Biochemist: What are we starting from?

Structural biologist: A nanobody against Imm1, the immunity protein of a predicted polymorphic toxin system from Kutzneria. All structures and binding changes here come from computer prediction, not laboratory measurement.

Biochemist: The target sequence is: MILNAVVDGQWRHARTPAEVSALLDQLVFGADPRRPSDLLLTEAPFDDFSDEQPAQVCRVAANPDAGFGALLWYLNDADSGFSVSYNPNPPLDDPWLASDPDTARYHDRFTAIPLDQTRAALQEFVAGGGTRPSNIQWVAGDFYGRITQVLAPTSSVHAA

The starting nanobody is: QVQLVESGGGLVQAGGSLRLSCAASGFTSRIYFMYWYRQAPGKEREWVAAILWSNGDTEYADSVKGRFTISRDNAKNTVYLQMNSLKPEDTAVYYCYVRIFTGYWGQGTQVTVSA

In silico complex, binder last:
Amino acid sequence: MILNAVVDGQWRHARTPAEVSALLDQLVFGADPRRPSDLLLTEAPFDDFSDEQPAQVCRVAANPDAGFGALLWYLNDADSGFSVSYNPNPPLDDPWLASDPDTARYHDRFTAIPLDQTRAALQEFVAGGGTRPSNIQWVAGDFYGRITQVLAPTSSVHAA
Amino acid sequence: QVQLVESGGGLVQAGGSLRLSCAASGFTSRIYFMYWYRQAPGKEREWVAAILWSNGDTEYADSVKGRFTISRDNAKNTVYLQMNSLKPEDTAVYYCYVRIFTGYWGQGTQVTVSA
Repeated sequence: MILNAVVDGQWRHARTPAEVSALLDQLVFGADPRRPSDLLLTEAPFDDFSDEQPAQVCRVAANPDAGFGALLWYLNDADSGFSVSYNPNPPLDDPWLASDPDTARYHDRFTAIPLDQTRAALQEFVAGGGTRPSNIQWVAGDFYGRITQVLAPTSSVHAA
Repeated sequence: QVQLVESGGGLVQAGGSLRLSCAASGFTSRIYFMYWYRQAPGKEREWVAAILWSNGDTEYADSVKGRFTISRDNAKNTVYLQMNSLKPEDTAVYYCYVRIFTGYWGQGTQVTVSA
């Protein structure tokens, strides 16, 4: 299995554990929050014209200065069923994580998880052969980083 | 090799309508975006509309929301931009752009809206 990523519009490929670790560190700790990266696993190096098709895709957006990232995970052949990272206690200041590199669209604030959790989830994605990481929370979402799952409302806020 | 063929541009009076088409070929991915961008003289290229091919989810720039509609024909691998209530400030070269995992540009089609 080879880790393939699109970084700033260019394909990168990682084969050895050291190459994988370096690439994942770059995608999280060296990230530009306006330029999310796609990750996928294949037997041979992948590009847009490859015959081999990955089963799953993970997209990461990260803001190292704010200390948060967001993840999108989906089956490559599905019309729906997108999963987004979920944090019930998101940062008060929205980290403005782009959900798409080519539109002015951003992840829902409640998708923002700490960078160390973002990094650990990507490691599990790779180690699990593309399965959805279990070391973070997920909710149903869309390709633009919006949450589409109906979430239970919090009733803990009381009038003064 | 990705090929994008835009058509449907032209000259139209303010308040009029045009329909742009972009036929795409040369790739096998099922999940991709098709976009319209535009560039007016002396301005930077700006995003106008997007559609996710697989499920038809659409997004629009605020400046065109309610006036422009992006749509697709999966059988023809073609995306459309229906432009209604055109204004002189919509005058631009309109570009088709496809993003599979990386992006590919068309050559553009001129839209001119006269007062």

How does it sit?

Structural biologist: Numbering runs sequentially along each chain, without an antibody scheme. CDR3 lies against target W11, F46 and D48 and reaches the acidic loop around D102. CDR1 meets target Y74, N76 and F143, while CDR2 and the nearby framework meet target F82, R105 and Y144.

Biochemist: The first round combines N55H, E59S and R99D in the nanobody. What happens?

Structural biologist: Originally, N55 hydrogen-bonds to the backbone of target D79, E59 forms salt bridges with target R105 and R146, and R99 pairs with target D100 and D102. The variant is predicted to bind far worse. H55 and S59 find other contacts, but D99 has no steady partner. Losing those salt bridges probably hurts, though no single substitution can be blamed.

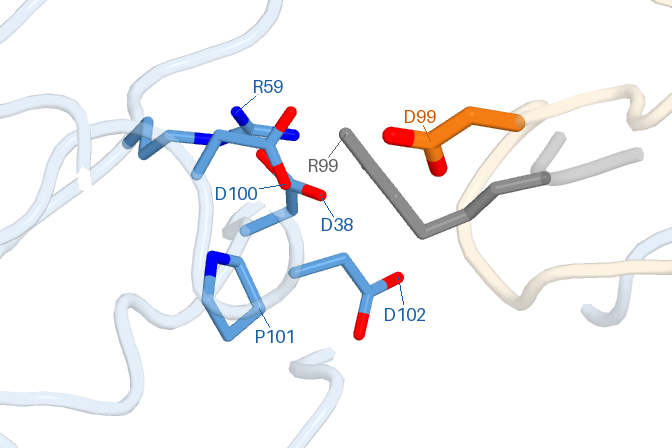
R99D near target R59, D100 and D102, with the old side chain gray, the new one orange and target residues blue. Here and below, any dashes link polar atoms that lie close in one sampled model; a bond that most other predictions lack is treated as absent in the text.

Biochemist: What about E59D alone, shortening the acid that pairs with both target arginines?

Structural biologist: Predicted affinity is essentially unchanged. D59 keeps the salt bridge to target R105 but loses R146, suggesting that the latter is dispensable. The starting design remains the parent sequence, our best so far.

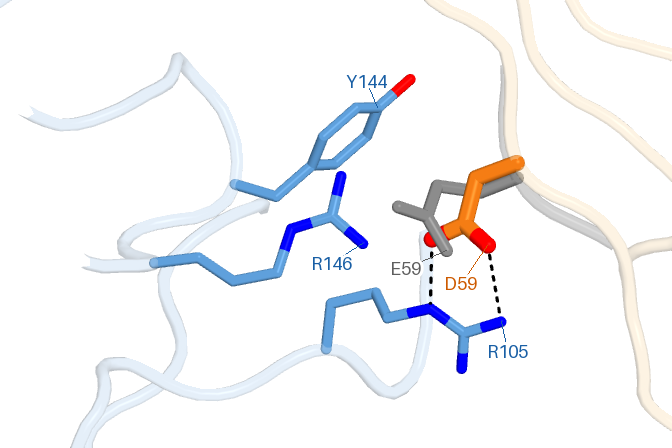
E59D with target R105, Y144 and R146.

Biochemist: And T102L in CDR3?

Structural biologist: T102 rests against target V6 and W11 and hydrogen-bonds to target D48 through both side chain and backbone. With leucine, predicted affinity rises, and this becomes the parent sequence. L102 keeps the backbone bond and also reaches target G9, so it may fit this spot better than threonine.

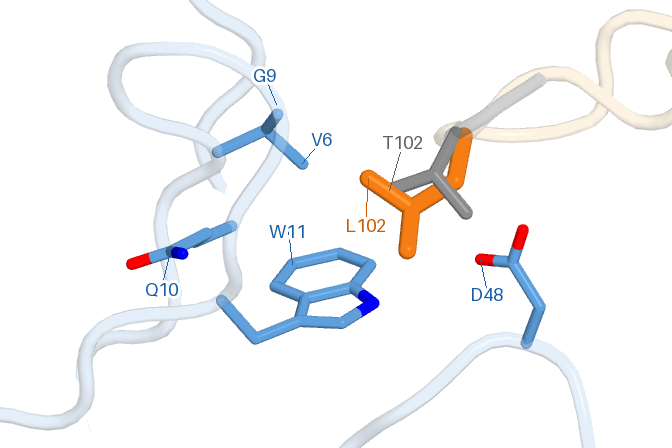
T102L with target V6, G9, W11 and D48.

Biochemist: Next door, F101 nestles among target W11, D38, L40, F46, D48 and V57. What does F101H do?

Structural biologist: It scores level with the parent sequence and is not kept. Histidine retains those neighbors and hydrogen-bonds to target D38. Either flat ring seems to suit this partly greasy, partly acidic pocket.

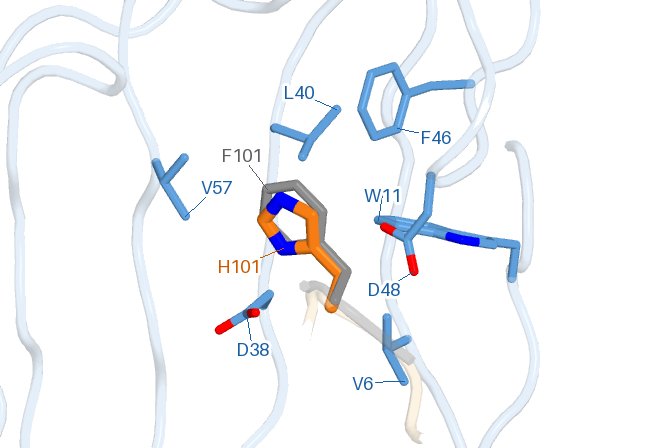
F101H among target W11, D38, L40, F46 and V57.

Biochemist: How does Y35W fare?

Structural biologist: Y35 in CDR1 hydrogen-bonds to target D100 and lies against D102 and T103. Tryptophan is predicted to bind worse. It keeps only the contact with target T103, perhaps because the double ring is too bulky here.

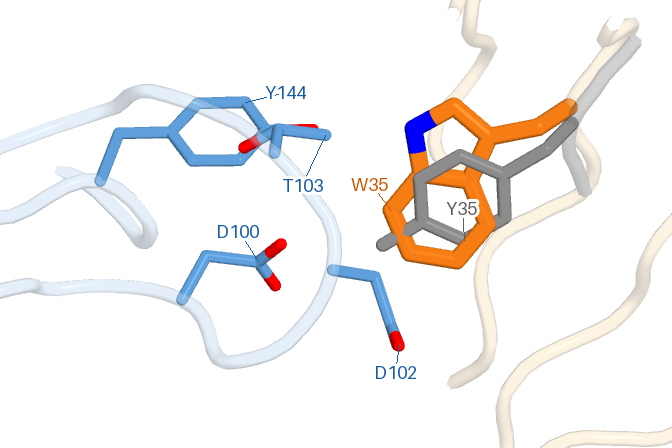
Y35W with target D100, D102 and T103.

Biochemist: And Y35H, replacing that same tyrosine?

Structural biologist: That scores above the parent sequence and is carried forward. H35 touches only target D102, and nanobody R99 now packs against that aspartate too. With the bond to target D100 gone, the gain may come from a smaller ring letting this region settle.

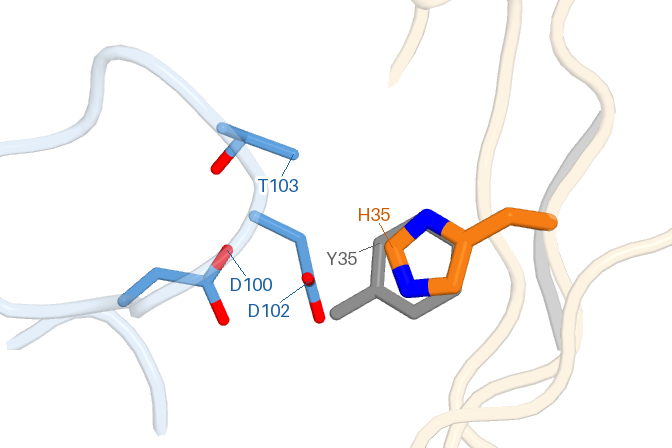
Y35H with target D100, D102 and T103.

Biochemist: F27 in CDR1 has no steady contact with the target. What comes of F27N?

Structural biologist: Predicted affinity falls sharply. N27 only grazes target F49, the nanobody shifts, and its V2, I31 and H35 each lose a contact. The phenylalanine probably supports CDR1 from within, a common role for an aromatic residue here.

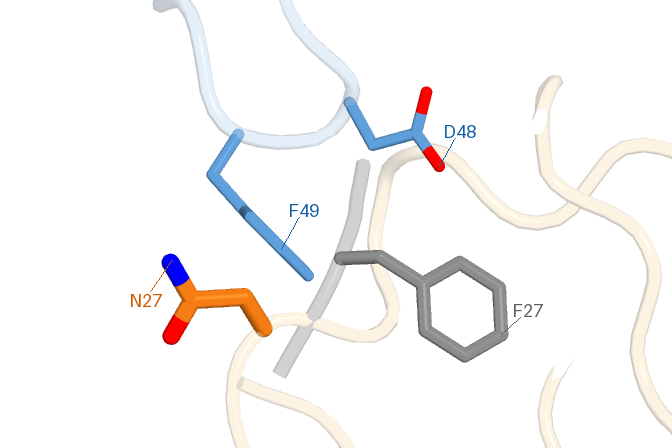
F27N near target D48 and F49.

Biochemist: The next round brings S29L, L52I and S54L together.

Structural biologist: Beforehand, S29 just brushes target Q53, L52 leans on target F82, and S54 touches target A78. The combination is predicted to bind better and becomes the parent sequence. L29 lies against target F46, D48 and Q53, I52 moves to target F143, and L54 covers target Y74, N76, D77 and A78. Nanobody T28 also gains hydrogen bonds to target S50, D51 and Q53. The leucines plausibly bury more surface than the serines, but the credit belongs to the group.

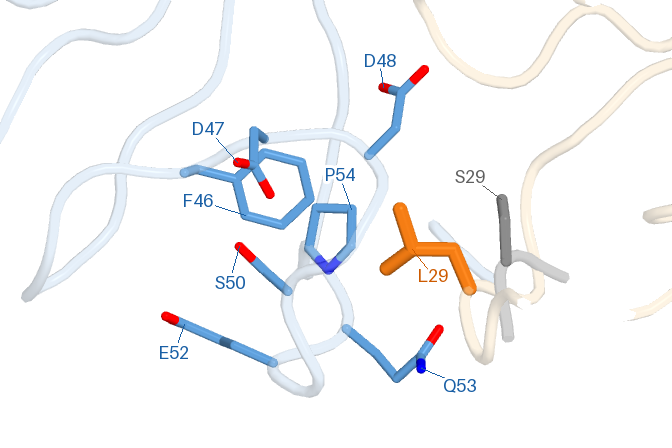
S29L with target F46, D48 and Q53.

Biochemist: What about N55K, I100V and Y104F?

Structural biologist: N55 now touches target A78, I100 rests on target D48, and Y104 hydrogen-bonds to that aspartate while packing against it and F49. The trio scores far below the parent sequence. K55 reaches target D77, S80 and F82, and V100 keeps its contact, but F104 lacks the hydroxyl that bonded to target D48. That loss may matter, although this round cannot isolate it.

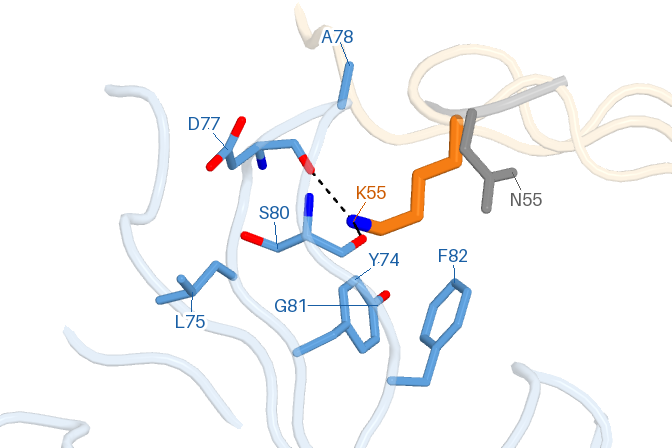
N55K with target D77, A78, S80 and F82.

Biochemist: E59Q keeps the length of the glutamate that pairs with target R105 and R146, but removes its charge. The result?

Structural biologist: Predicted affinity falls. Q59 hydrogen-bonds to target R105, but both salt bridges go, as does the bond from nanobody Y60's backbone to that arginine. Since aspartate is tolerated, charge appears more important than length.

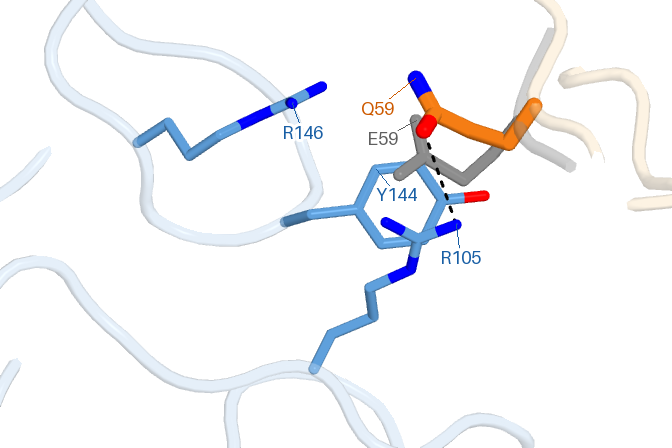
E59Q with target R105, Y144 and R146.

Biochemist: Y97 packs against target D102 and hydrogen-bonds to it. What does Y97S do?

Structural biologist: Predicted binding holds steady, and the parent sequence stays. S97 makes no lasting contact, but nanobody H35 and Y37 gain hydrogen bonds to target D102, which may compensate.

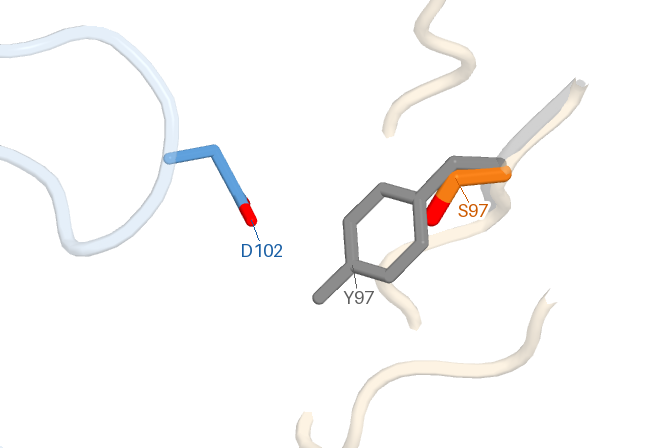
Y97S near target D102.

Biochemist: And L102N, where leucine touches target V6, G9, W11 and D48?

Structural biologist: It scores about the same, so leucine stays. N102 gives up target V6 and W11, but hydrogen-bonds to the backbone of G9 and keeps its own backbone bond to D48. Hydrophobicity therefore seems optional, and reaching target G9 may be the useful feature both share.

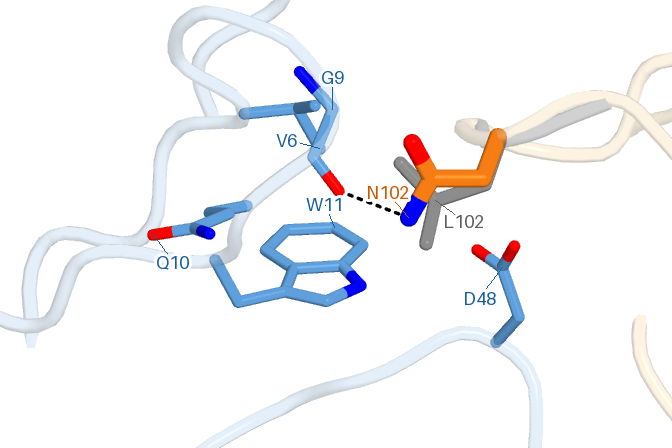
L102N with target V6, G9, W11 and D48.

Biochemist: How about L54K, replacing the leucine that lies across target Y74, N76, D77 and A78?

Structural biologist: It is predicted to bind worse. K54 gains a salt bridge to target D77 and several hydrogen bonds, yet leaves target Y74, as does nanobody I31. Those polar contacts may not repay the lost packing and the cost of stripping water from lysine.

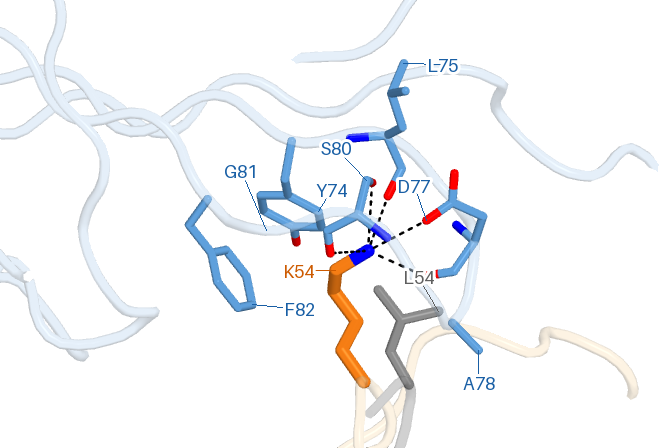
L54K with target Y74, L75, D77, S80 and F82.

Biochemist: What happens with L29T, Y97H and I100N?

Structural biologist: In the parent sequence, L29 touches target F46, D48 and Q53, Y97 bonds to target D102, and I100 contacts target D48. Predicted affinity falls steeply. T29 retains only target F46, H97 loses the hydrogen bond, and N100 scarcely reaches target D48. Since serine is tolerated at 97, thinner packing at 29 and 100 is the likelier cause.

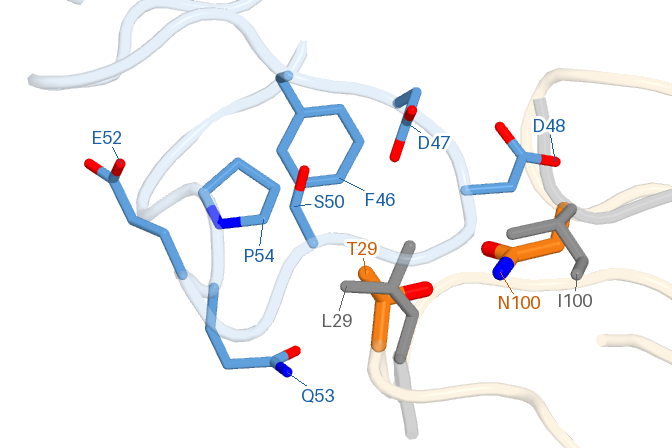
L29T and I100N with target F46, D48 and Q53.

Biochemist: And N55M alone, changing the asparagine beside target A78?

Structural biologist: That scores below the parent sequence. M55 moves to target F82, and nanobody L54 loses target Y74. Lysine at 55 brings the same loss, so a long side chain here may disturb its neighbor.

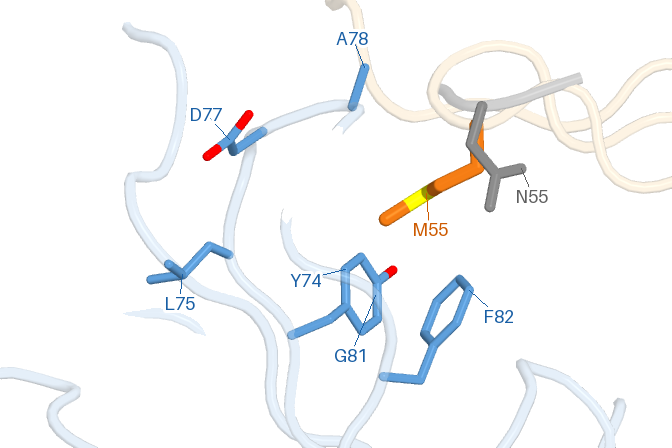
N55M with target Y74, A78 and F82.

Biochemist: What about H35I, E59K and Y104F together?

Structural biologist: H35 touches target D102, E59 pairs with target R105 and R146, and Y104 bonds to target D48. This variant is predicted to bind much worse. I35 and F104 keep their packing, but the hydroxyl is gone and K59 puts a positive charge near target R146. Charge reversal is a plausible contributor, given E59Q, though the effects are entangled.

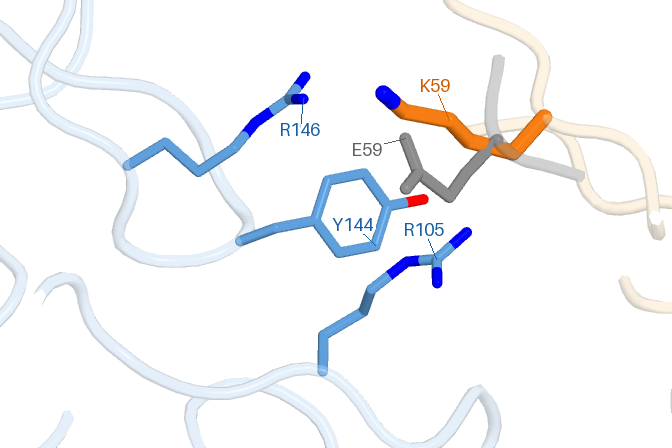
E59K with target R105, Y144 and R146.

Biochemist: I100 rests against target D48. What does I100D do?

Structural biologist: Predicted affinity falls a long way. D100 makes no steady contact, the nanobody shifts, and its T28 loses bonds to target S50 and D51. The acidic target loop probably repels the new carboxylate.

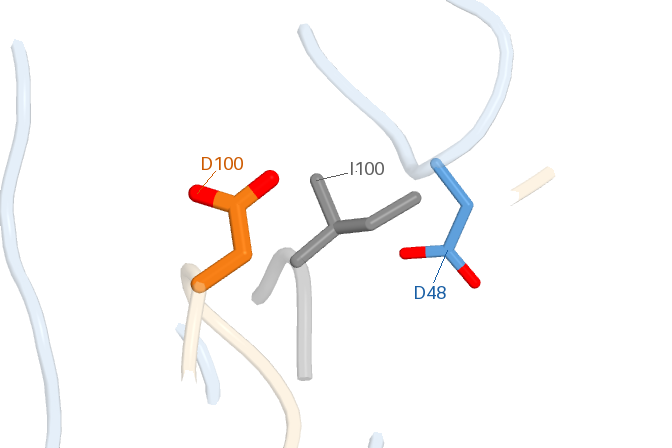
I100D near target D48.

Biochemist: Which design comes out best overall?

Structural biologist: The one carrying S29L, Y35H, L52I, S54L and T102L. It is predicted to bind far better than the start, with a confidently modelled interface.

Its sequence is: QVQLVESGGGLVQAGGSLRLSCAASGFTLRIYFMHWYRQAPGKEREWVAAIIWLNGDTEYADSVKGRFTISRDNAKNTVYLQMNSLKPEDTAVYYCYVRIFLGYWGQGTQVTVSA

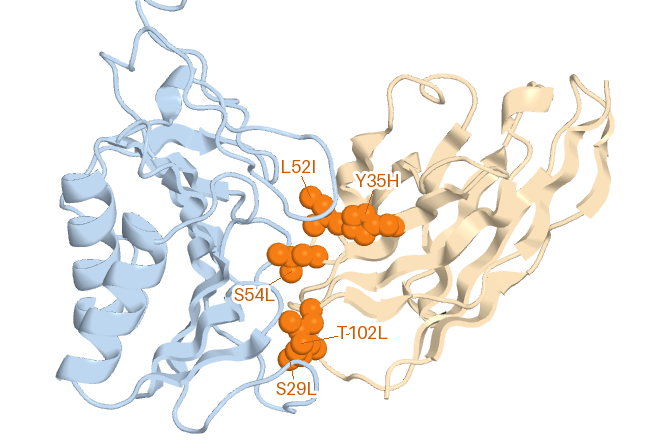
The final complex, with the target pale blue, the nanobody pale orange and side chains that differ from the start as orange spheres.

Biochemist: So what does this target want from a binder?

Structural biologist: The predictions favor a CDR3 fitted around target W11 and D48: isoleucine at 100, phenylalanine or histidine at 101, leucine or asparagine at 102, and probably tyrosine at 104. They favor an acid at nanobody 59 facing target R105, and histidine at 35, probably with arginine at 99, facing target D102. Leucines at nanobody 29 and 54, introduced together with I52, cover the patches around target F46 and Y74, while position 97 is more forgiving. They disfavor an acid at nanobody 100, tryptophan at 35, lysine at 54, long side chains at 55, and removing either the negative charge at 59 or the ring of F27.